Engineer: The target is probable 26S proteasome non-ATPase regulatory subunit 3 from commelinids, possibly just one domain of it.

Its sequence is: MATLRRDELGQETLLNLLLRNYLHYNLYDQAEKLRSKAPRFEAHSNQQFCRYLFYLGKIRTIQLEYTDAKESLLQAARKAPAGAWGFRIQCNKWAVIVRLLLGEIPEKTVFMQKGMKKALTPYFELTNAVRIGDLELFRTVAEKFAGTFLKHLCFQESVTCCHSAWSCRASWLVFLPQQCLLV

The starting minibinder is: QHMDIDDRIIDISRIKRLLKRIMDSDDDDDDDKKSKESKKWLEDVKDMLKDELKAQIEAKKAK

Structure prediction before any mutation:
């Protein structure tokens, strides 16, 4: 007789590991298919739940479901442990982009959070360009921080995911200038 | 506690070992809806990992 009952935490950990790999290769459709068929996520670990919410937010962003993406990313940031500065920074980077796509202008206090100011500076400058509605400034900021934006909105590196990273980059650059015109 | 966000790929062998551990510990006499969904999902993951391993090997050869 097995001495262990069903390992629901293990299954949620497995889901997160698979999502991480799919998203690394920009295979968002496959990640969503896997996620949607999984049993309901019951948050047996706060750390695993925060990771799940971050991955879900990224998936929803690519699917153009920006309201859902924003909610997942902000919840992940709120629930993250106090020492998880790198994780919260990533959540905020994605949330800023998603909020700009929704036509929102994040307030200055978002960028001035303790321990995050330097990491969020490129996103603050981008937000300012959107707030002013200055397309040339937006293009200048996007070029100035291109390495940062590619690194944090695309795979860290993967030659097998080049076309997916290109599609994400192209969509981001196209949509954000349109948001400048609408603001 | 530190909670790292690490976008580096997780080795498929580690994922397969975790899957095997989960499936070996499964209680076969549990027939509620959640248990049935979990078993089906785990079988889908098992099949998917066969294809994922092939893709990983081909990706490494391309590099």
């Amino acid at each position: 007789m097995a001495t262990l009952r069903r390992d629901e935490l293990g299954q949620e950990t497995l889901l997160n590991l698979l999502l991480r790999n799919y998203l690394h290769y920009n295979l968002y459709d496959q990640a969503e298919k896997l996620r949607s068929k999984a049993p309901r996520f019951e948050a047996h670990s706060n750390q695993q739940f925060c990771r799940y919410l971050f991955y879900l937010g990224k998936i929803r962003t690519i699917q153009l479901e920006y309201t859902d993406a924003k909610e997942s990313l902000l919840q992940a940031a709120r629930k993250a442990p106090a020492g998880a500065w790198g994780f919260r920074i990533q959540c905020n980077k994605w949330a800023v982009i998603v909020r700009l796509l929704l036509g929102e202008i994040p307030e200055k206090t978002v960028f001035m959070q303790k321990g995050m100011k330097k990491a969020l500076t490129p996103y603050f400058e981008l937000t300012n360009a959107v707030r002013i509605g200055d397309l040339e400034l937006f293009r200048t900021v996007a070029e100035k921080f291109a390495g940062t934006f590619l690194k944090h909105l695309c795979f860290q590196e993967s030659v097998t995911c080049c076309h997916s990273a290109w599609s994400c980059r192209a969509s981001w650059l196209v949509f954000l200038p349109q948001q400048c015109l609408l603001v | 506690q530190h909670m790292d966000i690490d976008d580096r790929i997780i080795d498929i062998s580690r994922i397969k070992r975790l899957l095997k551990r989960i499936m070996d510990s499964d209680d076969d006499d549990d027939d509620d809806k959640k248990s049935k969904e979990s078993k089906k999902w785990l079988e889908d993951v098992k099949d998917m990992l066969k294809d994922e391993l092939k893709a990983q090997i081909e990706a490494k050869k391309a590099k």

How does it sit?

Analyst: All structures and outcomes here are computed rather than measured, and may be mistaken. The binder's opening loop lays M3 and I5 around target F87, then runs past target R20, N21 and H24, making backbone hydrogen bonds. In binder helix 1, I15, L18 and I22 cover a nonpolar strip that includes target L14, L17 and L18. From helix 2, W41 nestles among target L14, L15, L34, K37, A38 and P39.

Engineer: The first trial changes the binder's I to E at position 9, I to M at 22, W to L at 41 and L to Q at 42. What happens?

Analyst: It is predicted to bind far worse, with no reliable placement on the target. Leucine probably cannot fill the tryptophan's space, and glutamate puts a charge where isoleucine touches target H24 and Y25, but the effects cannot be separated.

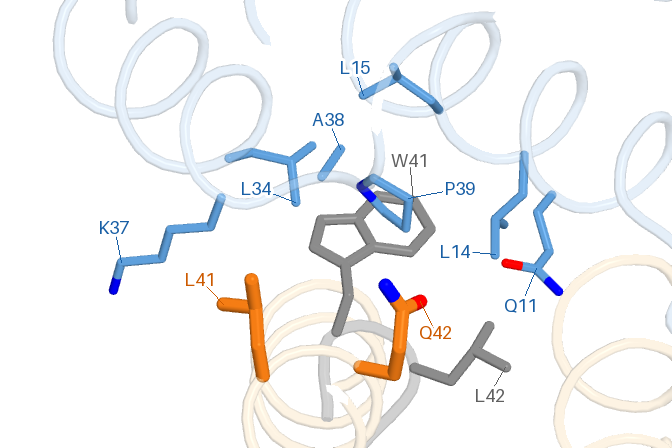
W to L at 41 and L to Q at 42, overlaid on the earlier pose near target Q11, L14 and L34, with old side chains gray, new ones orange and target residues blue. These views use one predicted model apiece and draw its polar contacts as dashes; the text counts only contacts that most of the models share.

Engineer: What about I to T at position 10, L to I at 19, S to P at 35 and K to P at 39?

Analyst: These are expected to hurt badly. No dependable complex emerges. Prolines may disrupt helix 2, while threonine offers less nonpolar surface where binder I10 meets target L17 and R20.

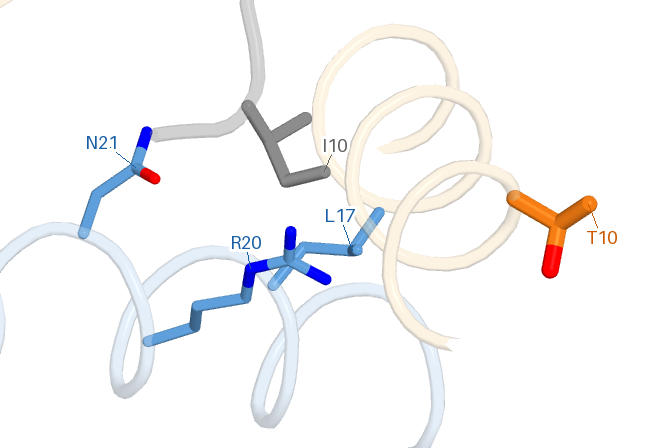
I to T at 10, overlaid on the earlier pose beside target L17, R20 and N21.

Engineer: And L to Y at position 18, L to Q at 42 and A to T at 59?

Analyst: This is expected to be a much weaker binder, and its position is unresolved. Binder L18 originally rests against target T13 and L14, where tyrosine may be too bulky. Glutamine at 42 could also disturb packing beside target Q11.

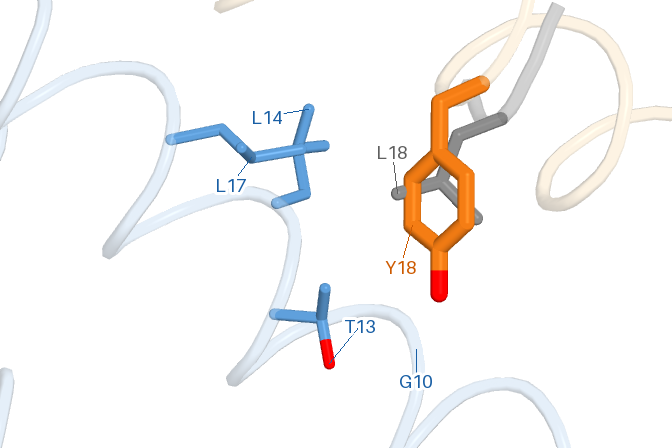
L to Y at 18, near target G10, T13, L14 and L17.

Engineer: How about I to V at position 12, S to D at 38, L to Y at 42 and V to F at 45?

Analyst: The set is predicted to be very harmful, so the starting design remains the incumbent. Without a trustworthy pose, I can only infer that aromatic rings crowd target Q11 and L18, or that aspartate spoils the serine's hydrogen bond to that glutamine.

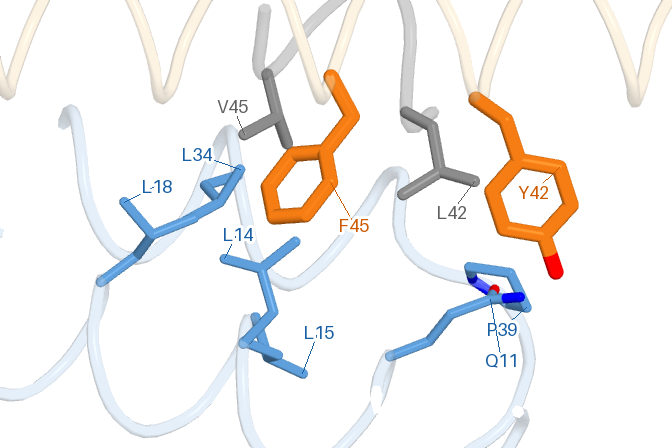
V to F at 45 and L to Y at 42, overlaid on the earlier pose near target Q11, L14 and L18.

Engineer: What comes of I to V at position 10, I to L at 12 and Q to E at 56?

Analyst: They are expected to help, and all carry forward. Binder V10 preserves the packing with target L17 and R20 and the backbone bond to N21. Binder L12 now grazes target N21, while position 56 leaves target Y25. Some loop packing disappears elsewhere, so the contacts do not explain the gain.

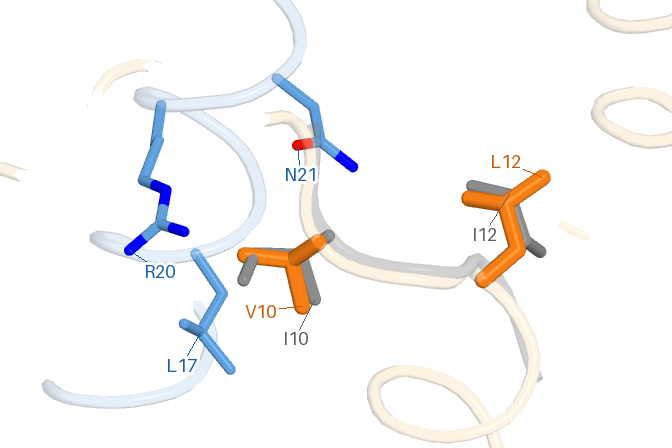
I to V at 10 and I to L at 12, beside target L17, R20 and N21.

Engineer: On that incumbent, what of I to K at position 9, L to F at 12 and L to F at 49?

Analyst: The variant is predicted to bind worse. Lysine stays against target H24 and Y25 and adds a hydrogen bond to the latter, but binder E52 loses its bond to target Y22. Neither phenylalanine gains contact. A new hydrogen bond does not guarantee a better design.

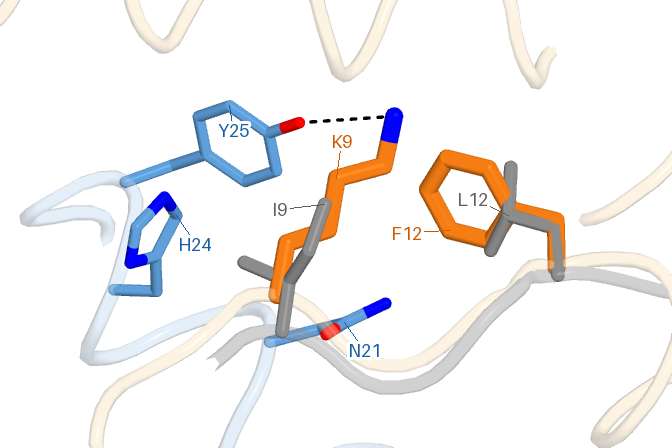
I to K at 9 and L to F at 12, near target N21, H24 and Y25.

Engineer: Take H to P at position 2, D to G at 6, D to P at 7 and E to L at 52.

Analyst: That is expected to be a stronger binder and becomes the incumbent. In helix 2, L52 trades a hydrogen bond to target Y22 for packing against target N21 and Y22, plausibly suiting the aromatic surface. Binder G6 gives up the salt bridge to target R20, but binder D4 takes it over. Binder P7 keeps the backbone bond to target H24, and P2 only skims the target. No single replacement can claim the credit.

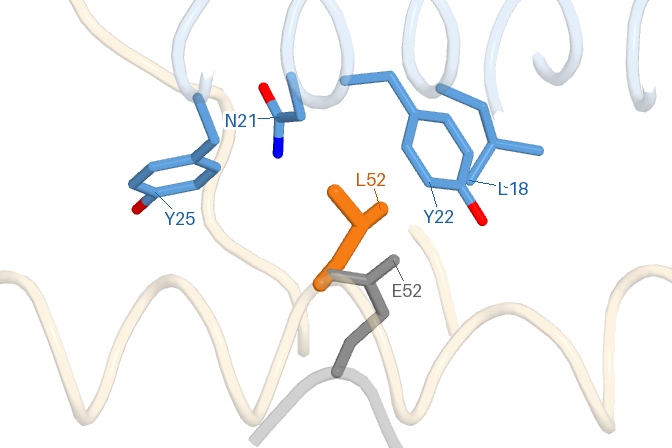
E to L at 52, with the old binder overlaid on the new pose, near target N21, Y22 and Y25.

Engineer: And L to V at position 12, D to E at 32, K to E at 34 and V to R at 45?

Analyst: Together they are expected to hurt greatly, leaving no credible pose. Arginine brings bulk and charge where valine meets target L18, and glutamate at 34 may repel target E42, the lysine's salt-bridge partner.

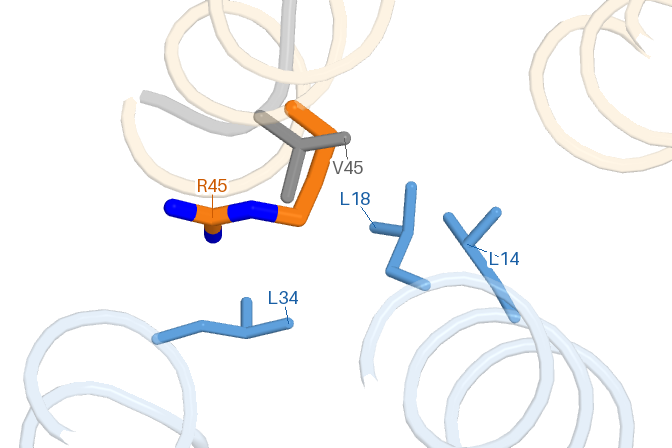
V to R at 45, near target L14, L18 and L34.

Engineer: What about R to W at position 8, L to K at 19 and E to L at 37?

Analyst: This design is predicted to bind much worse, and its placement is uncertain. Binder L19 lies against target L14, probably a poor setting for lysine. Binder R8 holds target R20 through a backbone bond, so tryptophan offers no obvious benefit there.

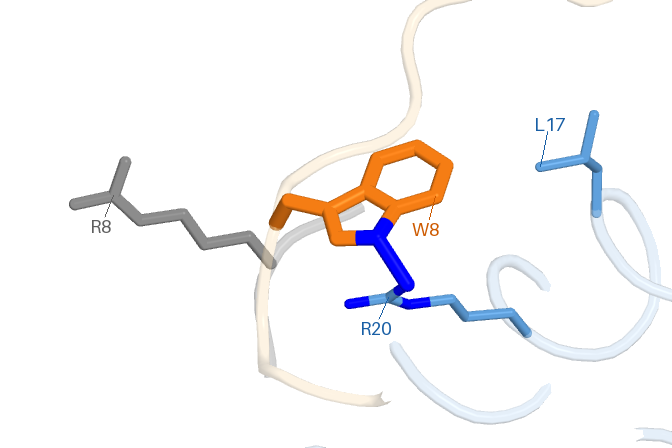
R to W at 8, beside target L17 and R20.

Engineer: How do M to F at position 3, I to L at 5, L to F at 19 and R to E at 21 fare?

Analyst: They are predicted to be strongly harmful. Binder F3 lacks methionine's contacts with target Q47, C50 and P81, and binder L5 trades target R51 and Q90 for Y55. The loop also loses its salt bridge to target R20 and backbone bond to H24. Binder F19 still touches target L14, so I suspect the loop, where a rigid ring may fit less well than flexible methionine.

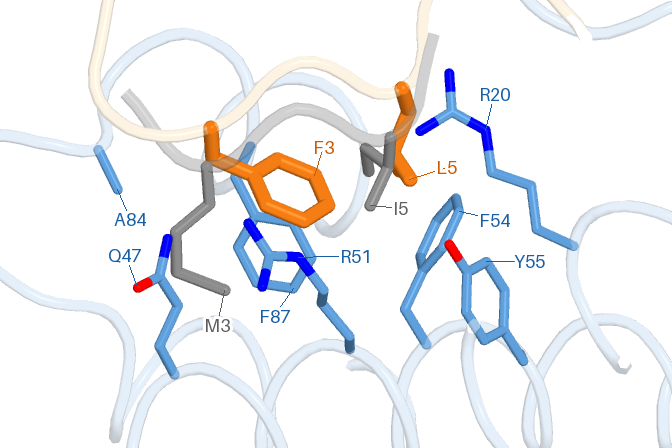
M to F at 3 and I to L at 5, near target Q47, R51, F54 and F87.

Engineer: Consider Q to H at position 1, G to S at 6 and L to Y at 52.

Analyst: The result is expected to be a weaker binder. Serine adds a backbone bond to target R20, and tyrosine extends to target Y25. However, the salt bridge to target R20, the packing with target F54 and a backbone bond to target Y22 all go, perhaps outweighing those gains.

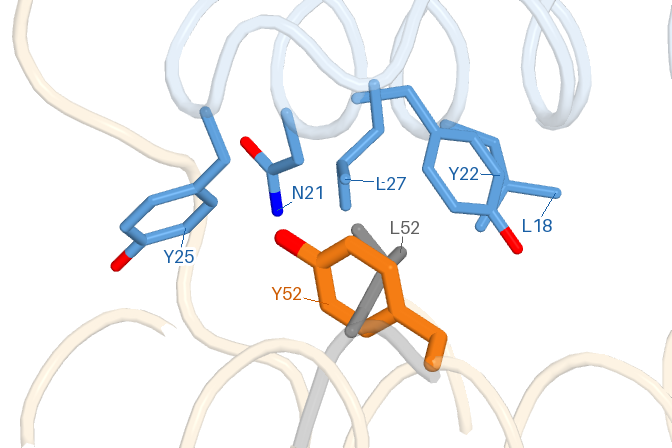
L to Y at 52, beside target N21, Y22 and Y25.

Engineer: What does I to V at position 5 do alone?

Analyst: It is predicted to be harmless, but no improvement, so isoleucine stays. Valine keeps target F54, F87 and Q90 and exchanges R51 for Y55. This aromatic patch seems to accept either branched, nonpolar side chain.

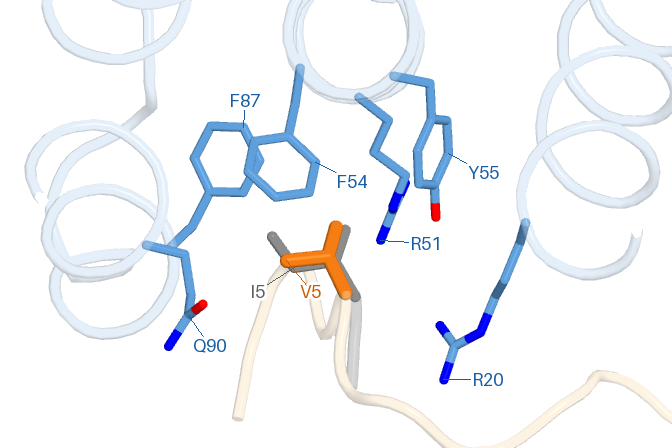
I to V at 5, among target F54, Y55, F87 and Q90.

Engineer: And P to E at position 7, I to V at 15 and D to A at 51?

Analyst: That combination is predicted to bind far worse. Position 7 loses its backbone bond to target H24, though the starting aspartate makes that bond, so negative charge alone is an unlikely cause. Binder V15 still meets target L17 and L18, perhaps less snugly, and position 51 remains peripheral.

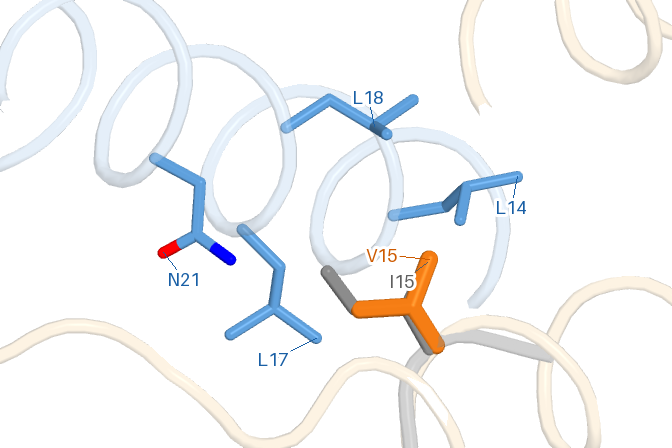
I to V at 15, near target L14, L17 and L18.

Engineer: How about D to E at position 4, I to V at 5 and I to V at 9?

Analyst: These are predicted to be roughly neutral, and the incumbent stands. Both valines retain most or all of the isoleucines' partners. Binder E4 loses the salt bridge and backbone bond to target R20, with no evident net cost here.

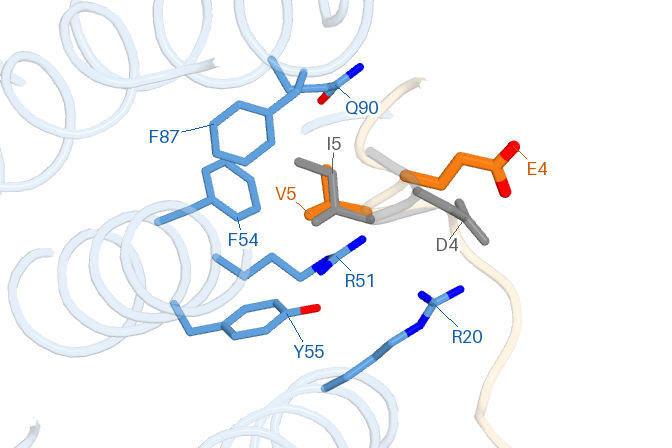
I to V at 5 and D to E at 4, near target R20, R51, F54 and F87.

Engineer: What follows from I to L at position 15, R to E at 21 and W to H at 41?

Analyst: They are expected to hurt severely, and no convincing arrangement remains. Histidine is smaller and more polar than tryptophan, probably a poor match for target L14, L15 and L34. This echoes the leucine variant at 41, although neither trial isolates that position.

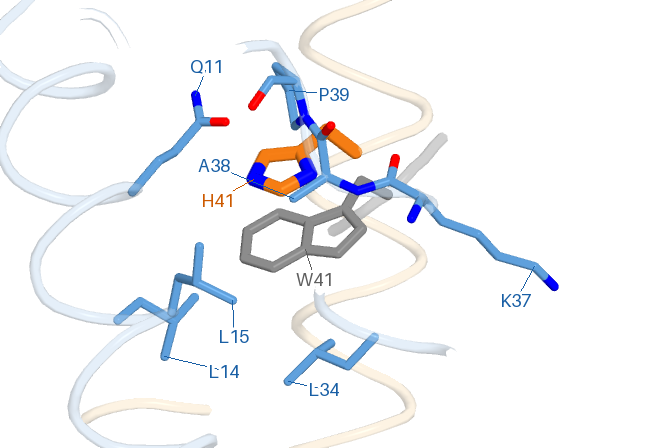
W to H at 41, overlaid on the earlier pose among target L14, L15, L34 and P39.

Engineer: And D to E at position 4 by itself?

Analyst: Alone, it is predicted to be very harmful. The charge is unchanged, but the longer residue loses both links to target R20 and merely brushes target R51 and F87. Those links also vanish in the neutral trial with valines at 5 and 9, so the cost apparently depends on the surrounding loop, in a way the contacts leave unexplained.

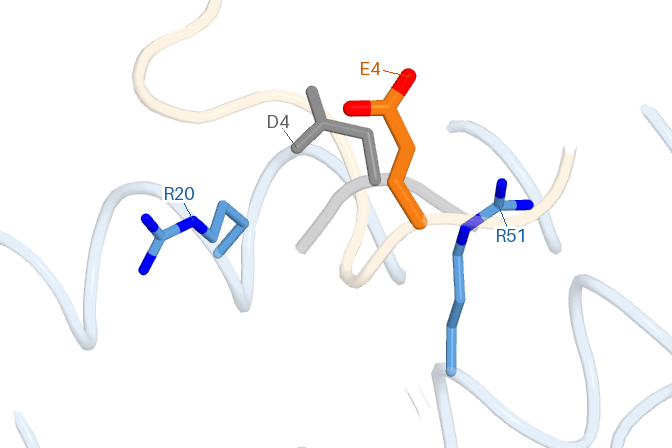
D to E at 4, beside target R20 and R51.

Engineer: What about I to P at position 9?

Analyst: This replacement is expected to help, and it is kept. Proline touches target N21, H24 and Y25 just as isoleucine does, while binder D4 gains a backbone bond to target R51. Its ring restricts the backbone, which may hold the loop in a suitable shape.

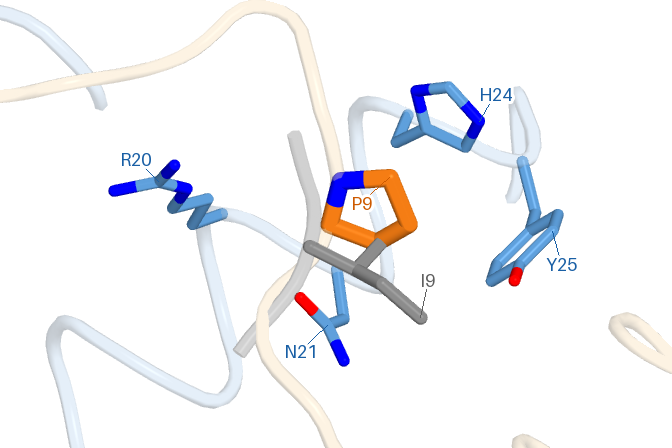
I to P at 9, beside target N21, H24 and Y25.

Engineer: Which design comes out best overall?

Analyst: That incumbent, whose sequence is: QPMDIGPRPVDLSRIKRLLKRIMDSDDDDDDDKKSKESKKWLEDVKDMLKDLLKAEIEAKKAK

It carries P2, G6, P7, P9, V10, L12, L52 and E56, and is predicted to bind far better than the start, with a confidently modelled interface.

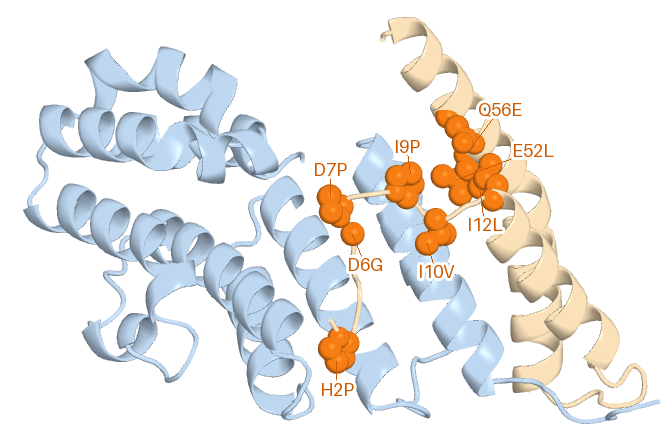
The whole final complex, with the target pale blue, the binder pale orange and side chains that differ from the start as orange spheres.

Engineer: So what does this target want from a binder?

Analyst: The predictions favor a loop with methionine at 3 and isoleucine or valine at 5 around target F87, aspartate at 4 facing target R20, and backbone bonds along target R20, N21 and H24. Valine fits at 10, and proline at 9 is the only improvement shown in isolation.

On the helices, they favor aliphatic side chains at binder positions 15, 18, 19, 22 and 45 over the target's leucine strip, tryptophan at 41 beside target L34, and leucine at 52 against target Y22. Binder K34 and S38 supply polar links to target E42 and Q11.

They disfavor lengthening binder D4 on its own. Less certainly, since those replacements come in groups, they also argue against shrinking binder W41, putting charges or extra aromatic bulk on the nonpolar face, and placing proline inside helix 2.